Designing a minibinder against ribosomal protein uL5

The starting design is a 73-residue minibinder whose four helices lie across strands and loops of its target, large ribosomal subunit protein uL5. All structures and binding outcomes described here come from prediction, and none has been measured.

Target sequence: MAARLKEIYKDQVFKSLMERFKYKNVMEAPRLEKITINMGLGEAKDNAKLLETAIEELALISGQKPVVTKAKKSISNFKVRQGMPVGAKVTLRGDNMYEFADKFFNIALPRVRDFKGVSRNAFDGRGNYSIGIKEQLIFPEINFDKVDKIKGMNIVFTTTAKTDEEAQALLEFLGMPFEK

Starting design: GPTVSEQLEQAKTQEEFKQLLEANIADFAELLEAFEDDDDPAGVLAAFIRGEMAEQGFENDNEFIARFLRRLQ

A model of the two together, with the target as the first chain:
Amino acid sequence: MAARLKEIYKDQVFKSLMERFKYKNVMEAPRLEKITINMGLGEAKDNAKLLETAIEELALISGQKPVVTKAKKSISNFKVRQGMPVGAKVTLRGDNMYEFADKFFNIALPRVRDFKGVSRNAFDGRGNYSIGIKEQLIFPEINFDKVDKIKGMNIVFTTTAKTDEEAQALLEFLGMPFEK
Amino acid sequence: GPTVSEQLEQAKTQEEFKQLLEANIADFAELLEAFEDDDDPAGVLAAFIRGEMAEQGFENDNEFIARFLRRLQ
Repeated sequence: MAARLKEIYKDQVFKSLMERFKYKNVMEAPRLEKITINMGLGEAKDNAKLLETAIEELALISGQKPVVTKAKKSISNFKVRQGMPVGAKVTLRGDNMYEFADKFFNIALPRVRDFKGVSRNAFDGRGNYSIGIKEQLIFPEINFDKVDKIKGMNIVFTTTAKTDEEAQALLEFLGMPFEK
Repeated sequence: GPTVSEQLEQAKTQEEFKQLLEANIADFAELLEAFEDDDDPAGVLAAFIRGEMAEQGFENDNEFIARFLRRLQ
């Protein structure tokens, strides 16, 4: 079974991008390459229990086992020691990537309090989009009663687009709910 | 004096927190180097910053964080 958004990209979005940007070569049309999700521990970075819970929650949200992110050198101004866990990360590609994007655009984001769309100004100048989520609770897989702590998330949509304009069109056609 | 981490913990408003980020760009650039083995060091740093913001109950400001990270790179 192919992911819904993967089929929509092939059947509709690709053509819309070719028409809008007048690409001469089919390889020029931007694609979603990967989604990277990071959960940071904040002040709880020394708490092994919170790390374990973050890994479990991120696995539920993404459908993929996370890896621990660690500092490779000590930075005393931030109380970070070499080898210290600072968070958990997943990198989603292929069907998992499209399934997450579908859930994120259509289920999770609408749960954000007073949601009015995501910013158009969070592109990096290279066709990649970054968005922060204050609370992991917006994801349906997270059981409110079992949450030990609210954990912030950073989600990066990496695309093959060469410009932010093309990346924005790609994400918008895939259903990302940008502010008006 | 207090570490950047201690100053961030003591920020009482979101605007004070953001001012601390901007005032300490060089320190955050050094912290970013601690994640340079990752295929997305900026994303790790962003999650670190958002973890601090969540701890203190501050709202997300995706435009600010995106601009801040671009200044580090």

Residues of uL5 are always marked as the target's, and all others belong to the binder. Helices 1 and 2 gather around one target loop: Val4 and Ser5 form backbone hydrogen bonds with target Asn77, while Phe28 and Leu31, joined by Phe48 from helix 3, rest against target Phe78. An acidic stretch from Glu36 to Asp39 forms salt bridges with target Lys34, Lys72 and Lys89. Helix 3 crosses the strands, with Ala47 against target Asn38 and both Ala46 and Arg50 against target Asn154. The following loop and helix 4 reach target Gly132, Ile131 and Ala122. This design is the first running best, and each trial mutates the running best and is compared with it.

1. Phe28Met, Ala54Leu and Glu59Gln together give a predicted loss. Methionine keeps the phenylalanine's contact with target Phe78. Leucine at 54, like alanine, only grazes target Lys134 and Gly152, adding a faint touch on target Lys151. Glutamine gives up the marginal contact that Glu59 has with target Lys134. These small differences do not single out a cause, and the mutations are dropped.

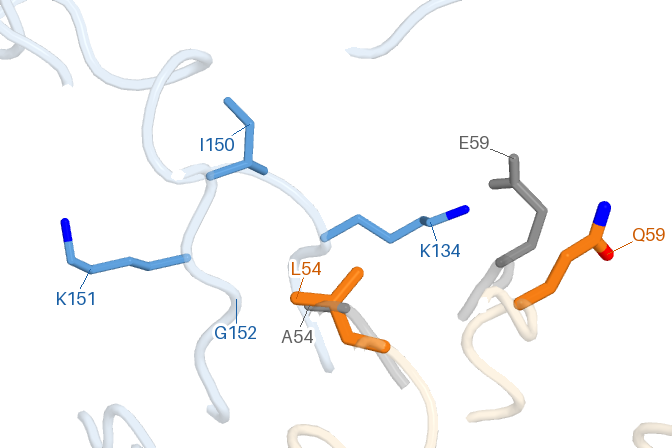
Ala54Leu and Glu59Gln near target Lys134, Lys151 and Gly152, with old side chains in gray, new ones in orange and target residues in blue. Only one of the repeated predictions is pictured each time, with dashes for its possible hydrogen bonds; a bond that most other predictions lack is treated as absent in the text.

2. The combination of Ser5Lys, Glu9His and Leu31Trp is predicted to impair binding. Tryptophan still meets target Ile75 and Phe78, but helix 1 loses much of its hold. Position 5 gives up its backbone hydrogen bond to target Asn77 and its packing against target Phe78 and Lys79, position 9 loses a salt bridge to that lysine, and Val4 loses a hydrogen bond. A displaced helix 1 is a plausible cause, though any of the mutations could contribute. None is kept.

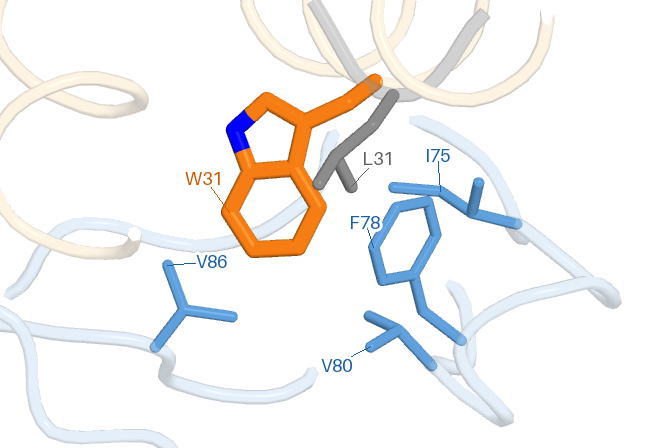
Leu31Trp among target Ile75, Phe78, Val80 and Val86.

3. Asp27Asn is predicted to be tolerated. The amide, much like the carboxylate in size and shape, still hydrogen-bonds to target Asn77 and lies against target Phe78. The negative charge therefore seems dispensable here, but with nothing gained, Asp27 stays.

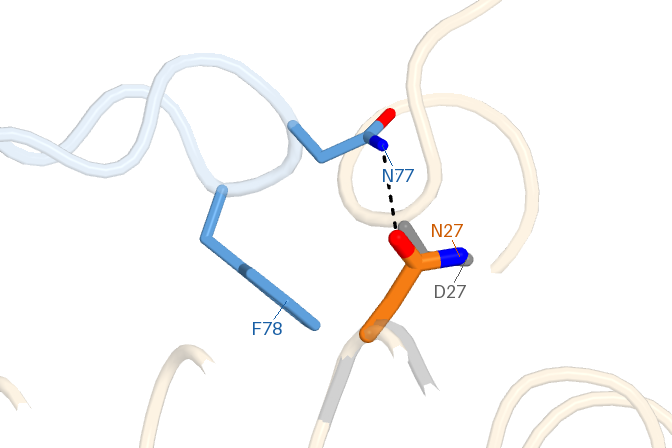
Asp27Asn beside target Asn77 and Phe78.

4. Glu30Arg, Leu31Glu and Asp38Asn bring a large predicted loss. In the running best, Glu30 touches target Ile75, Leu31 sits against target Ile75 and Phe78, and Asp38 pairs with target Lys89. The mutant cannot be placed reliably on the target, so its contacts are unknown. Putting a carboxylate against hydrophobic side chains is usually costly, which makes Leu31Glu a reasonable suspect, but it is not tested alone. All three are discarded.

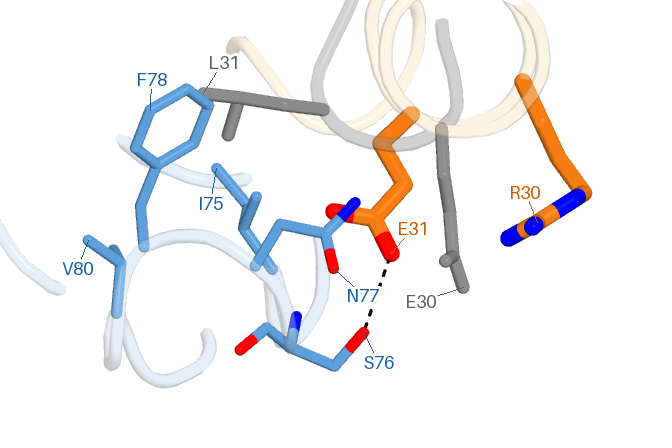
Leu31Glu and Glu30Arg with target Ile75, Asn77 and Phe78.

5. Ala54Pro leaves predicted binding about the same. Alanine only brushes target Lys134 and Gly152, and proline makes no lasting contact. Elsewhere, the salt bridges from Glu36 to target Lys72 and from Glu55 to target Lys149 disappear, along with the hydrogen bond from Asn60 to target Gly132. The contacts do not explain why this costs so little. Ala54 is retained.

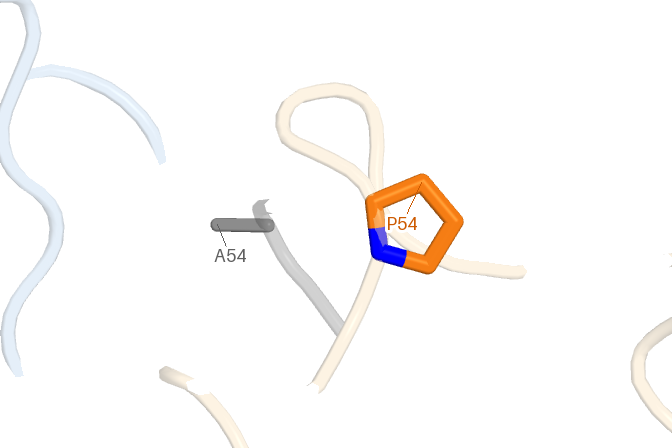
Ala54Pro, with the old binder laid onto the new pose and no target residue near enough to draw.

6. Ala47Gly is predicted to improve binding. Alanine rests against target Asn38, whereas glycine makes a backbone-to-backbone hydrogen bond with target Gly40. Along the same helix, the Gly43 backbone gains a hydrogen bond to target Asn38, Arg50 reaches target Met153, and Glu55 bonds to the backbone of target Glu43. Glycine usually destabilizes a helix, but here removing the methyl group appears to let helix 3 settle closer to the strands. This design becomes the running best.

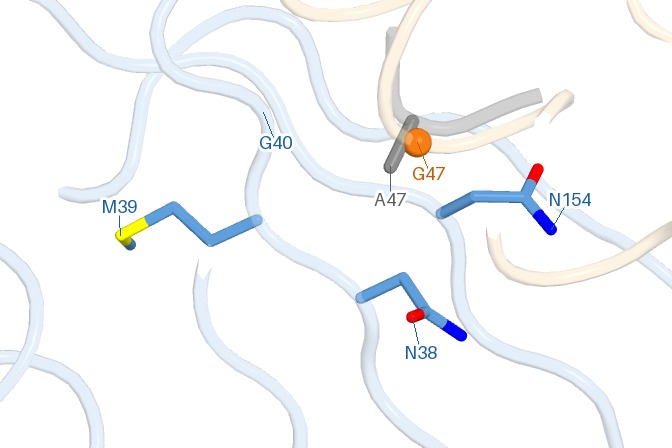
Ala47Gly facing target Asn38, Met39, Gly40 and Asn154.

7. With Leu8Ile, Arg50Asn and Glu63Gln, there is no clear predicted change. Position 8 still skims target Phe78, and position 63 still lies against target Asn121. Asn50 keeps arginine's hydrogen bond to target Asn154 and its contact with target Gly132, but not with target Met153. Nearby, Ala54 and Asn60 engage target Lys134, while Asn60 loses its bond to target Gly132 and Glu55 lets go of target Glu43. Gains and losses may cancel, and the running best stands.

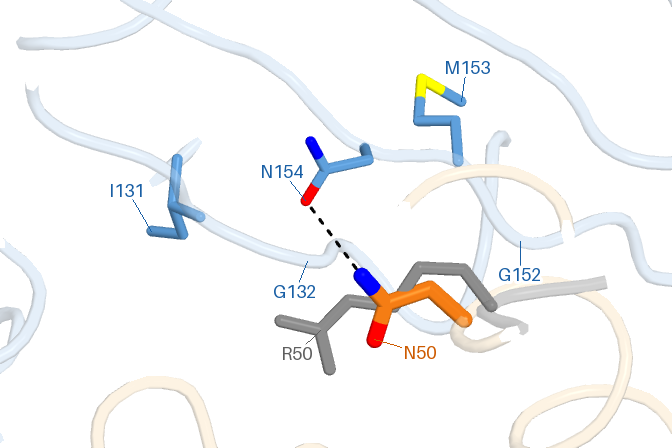
Arg50Asn near target Gly132, Met153 and Asn154.

8. Glu55Arg, Phe58Tyr and Glu59Asn are predicted to be tolerated as a group. Reversing the charge at 55 exchanges a salt bridge with target Lys149 for one with target Glu43, so either sign finds a partner. Tyrosine at 58 touches target Lys134 as lightly as phenylalanine does. Asn59 replaces the salt bridge that Glu59 makes to that lysine in the running best with a hydrogen bond. These look like even trades, and they are not carried forward.

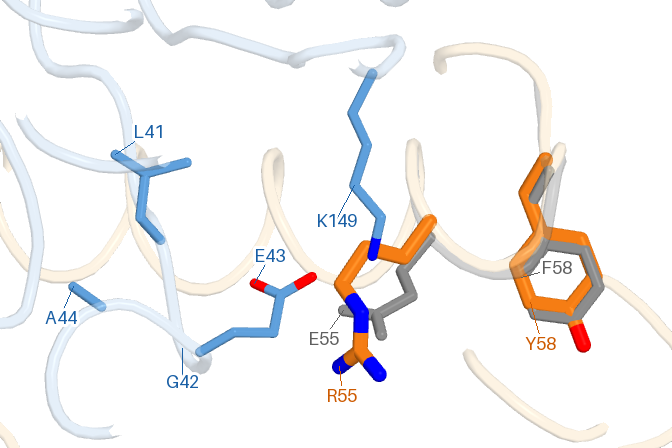
Glu55Arg and Phe58Tyr with target Glu43 and Lys149.

9. Ala46Gly makes little difference to predicted binding. Packing against target Asn154 dwindles to a slight touch, and Glu55 loses its contacts with target Glu43. Unlike glycine at 47, this one gains no backbone hydrogen bond, which suggests that trimming a side chain helps only where it opens the way to a new interaction. Ala46 remains.

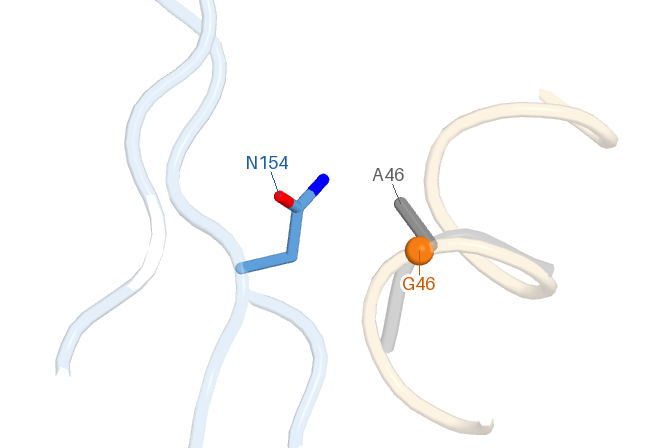
Ala46Gly next to target Asn154.

10. Together, Gly47Leu, Glu52Arg and Glu59Gln are predicted to be damaging. Leucine spreads over target Asn38, Met39, Gly40, Met153 and Asn154, yet the backbone hydrogen bonds from positions 43 and 47 vanish, and Val44 and Ala46 lose their packing. Arg52 removes a like-charge encounter with target Glu43 but finds no partner, and Gln59 forfeits the salt bridge to target Lys134. Leucine may prop helix 3 away from the strands, though the change at 59 could also account for the loss. The set is rejected.

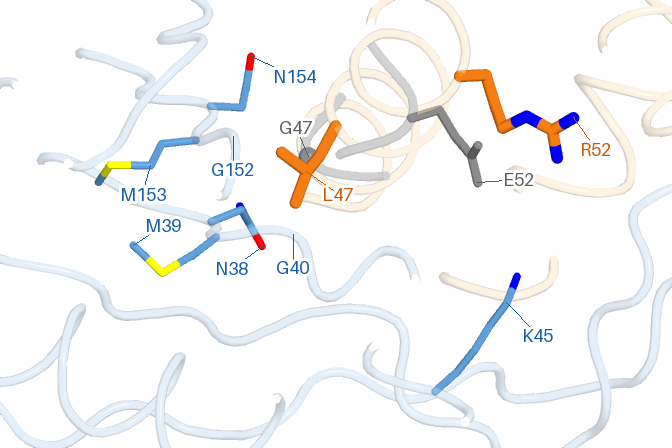
Gly47Leu and Glu52Arg with target Asn38, Gly40, Lys45, Met153 and Asn154.

11. Glu59Tyr produces a predicted loss. The salt bridge to target Lys134 gives way to a glancing contact. Because this mutation stands alone, it is good evidence that a polar partner for that lysine matters. This reading also fits the tolerated set containing Asn59, which keeps a hydrogen bond, and the damaging sets containing Gln59, which makes none. Glu59 stays.

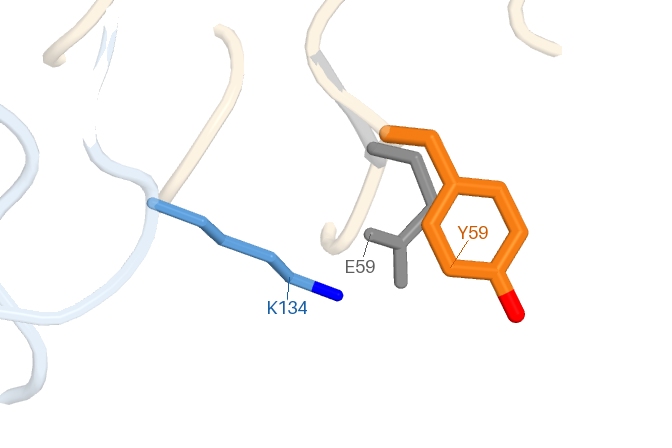
Glu59Tyr beside target Lys134.

12. Glu6Val is predicted to be neutral. Glutamate lies along target Lys79 and forms a salt bridge with it, while the shorter, uncharged valine hardly reaches it. Glu55 also loses its contacts with target Glu43. Salt bridges evidently differ in worth, and this one may contribute little because water competes well for both charges. The running best is unchanged.

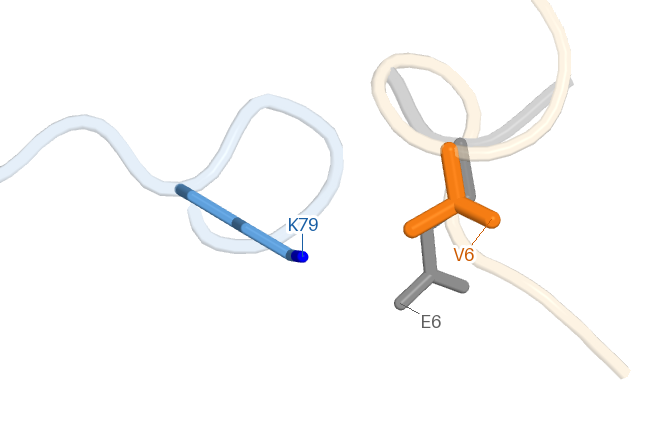
Glu6Val beside target Lys79.

13. Phe58Glu is predicted to impair binding. Neither side chain does more than graze target Lys134, but the neighbouring Glu59 loses its salt bridge to that lysine. The effect therefore seems indirect: an aromatic ring at 58, whether phenylalanine or the tyrosine of trial 8, may hold the loop in a shape that presents residue 59 to the target. Phe58 is kept.

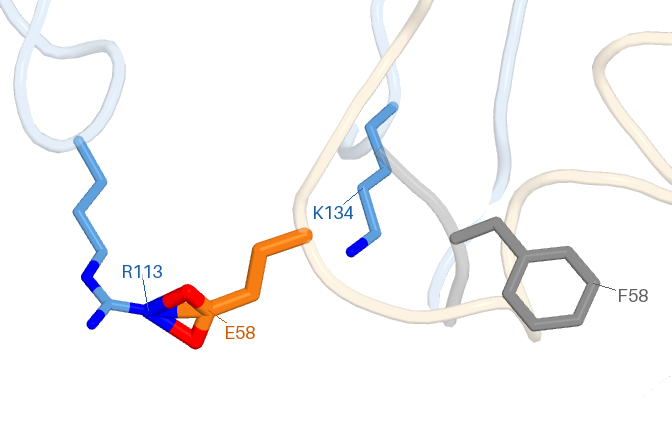
Phe58Glu with target Arg113 and Lys134, the old binder laid onto the new pose.

14. For Arg50Gln, predicted binding is essentially unchanged. Glutamine preserves the packing against target Gly132 and Met153 but lacks the hydrogen bond to target Asn154, and Glu55 loses its bond to the backbone of target Glu43. Position 50 apparently does not need a positive charge. The mutation is not adopted.

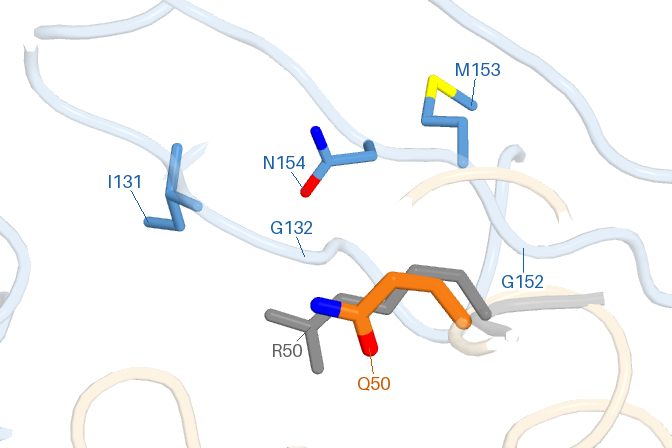
Arg50Gln near target Gly132, Met153 and Asn154.

15. The set Phe28Met, Phe48Tyr and Arg50Tyr is predicted to be tolerated. Met28 and Tyr48 both maintain contact with target Phe78, which seems to accept different large, mostly nonpolar neighbours. Tyr50 lies against target Gly132 and Asn154, without arginine's hydrogen bond or its contact with target Met153. Leu31, Asp38 and Val44 each shed some packing at no evident net cost. The running best stays as it is.

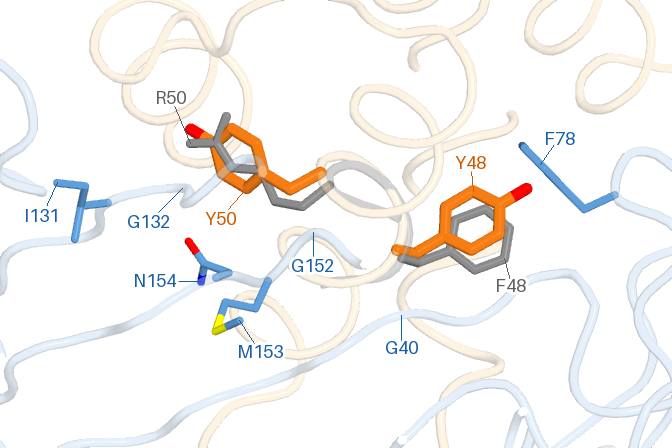
Arg50Tyr and Phe48Tyr with target Phe78, Gly132 and Asn154.

16. Arg50Asn on its own gives a predicted gain. The shorter side chain releases target Met153 but still touches target Gly132 and hydrogen-bonds to target Asn154. Ala54 now rests against target Lys134, Asn60 moves its hydrogen bond from the backbone of target Gly132 to that of target Lys134, and Glu55 loses its bond to target Glu43. Asparagine may suit the site by shedding bulk while keeping the bond that glutamine and tyrosine lose. The same mutation brings no net gain in trial 7, so its companions there may offset it. Asn50 joins Gly47 in the running best.

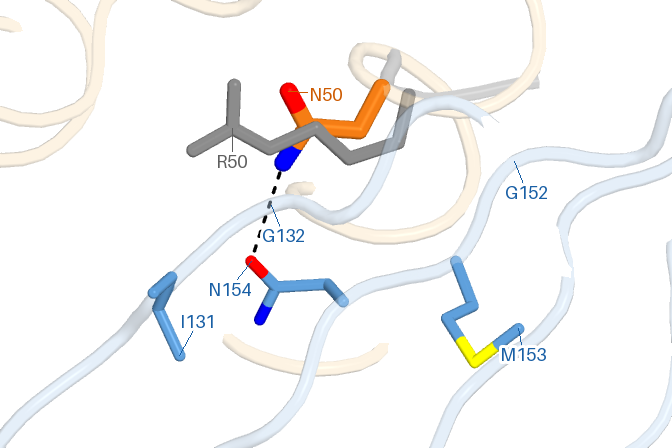
Arg50Asn with target Ile131, Gly132, Met153 and Asn154.

17. Glu59Asp, Asn60Pro and Asn62Asp are jointly predicted to be advantageous. Asp59 preserves the salt bridge to target Lys134. Pro60 stays against target Gly132 but loses the hydrogen bond to the backbone of target Lys134. Asp62, like asparagine, contacts target Ile131 and bonds to the backbone of target Gly132. Elsewhere, Leu31 and Glu63 lose packing against target Ile75 and Ser119, respectively. The contacts do not explain the gain. Proline may stiffen the loop, and aspartate may stabilize the start of helix 4, but no single mutation can be credited. All three are carried forward.

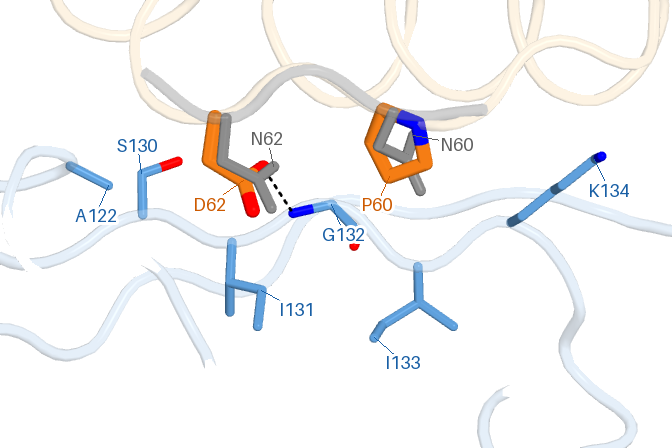
Asn62Asp and Asn60Pro alongside target Ile131, Gly132 and Lys134.

18. Pro2Leu, Asp38Asn and Ala66Val leave predicted binding about level. Position 2 loses a faint contact with target Asn77. Asn38 trades the salt bridge with target Lys89 for packing against target Thr69 and a hydrogen bond to the backbone of target Lys70. Valine at 66 keeps target Ala122 and also reaches target Asp124. Asp39 loses its salt bridge to target Lys34 but gains a backbone hydrogen bond to target Lys89. The exchanges appear to balance, and none is kept.

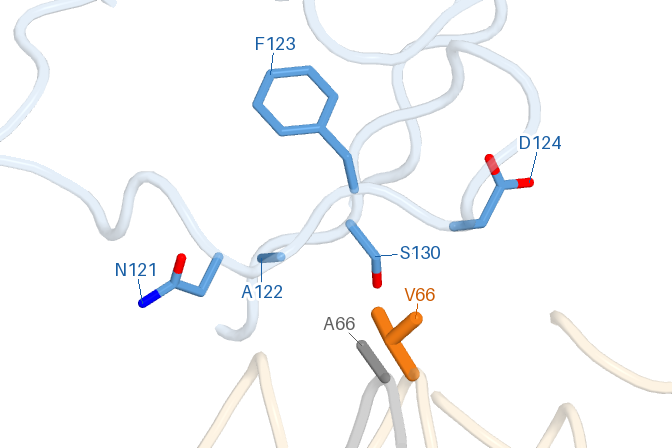
Ala66Val near target Asn121, Ala122 and Asp124.

The best design overall comes from trial 17. It carries Ala47Gly, Arg50Asn, Glu59Asp, Asn60Pro and Asn62Asp, and shows a large predicted gain over the start, with a confidently modelled interface.

Final design: GPTVSEQLEQAKTQEEFKQLLEANIADFAELLEAFEDDDDPAGVLAGFINGEMAEQGFDPDDEFIARFLRRLQ

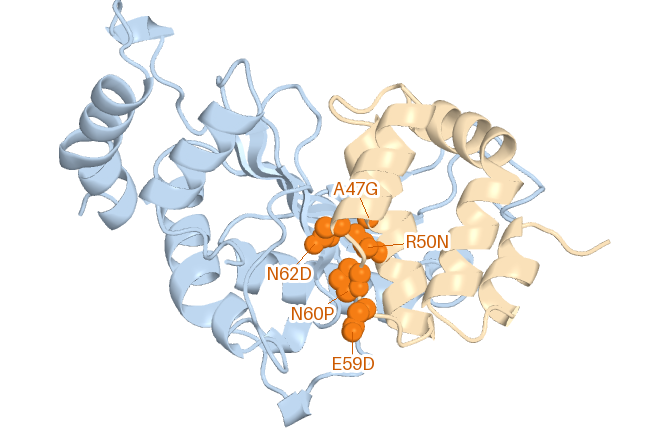
The whole final complex, with the target in pale blue, the binder in pale orange and the side chains that differ from the start as orange spheres.

Against this target, the predictions favor a close fit between helix 3 and the strands. Glycine at 47 allows backbone hydrogen bonding to target Gly40, and a compact asparagine at 50 bonds to target Asn154. These are the two gains isolated by single mutations. In the following loop, the predictions favor a residue at 59 that can bond to target Lys134, an acid in the best design, with an aromatic neighbour at 58. Asp59, Pro60 and Asp62 are favored as a set.

Around target Phe78, the favored designs keep large, mostly nonpolar side chains at 28, 31 and 48, along with the backbone bonds from Val4 and Ser5 to target Asn77. Acids at 37 to 39 face target lysines, although the charge at 38, like those at 6, 27 and 55, can be changed in at least one setting without a predicted loss. The predictions argue against breaking the link from 59 to target Lys134, whether directly or through an acid at 58. Less certainly, since the evidence comes from combined mutations, they also argue against bulk at 47, a charge at 31, and changes that loosen helix 1 from its target loop.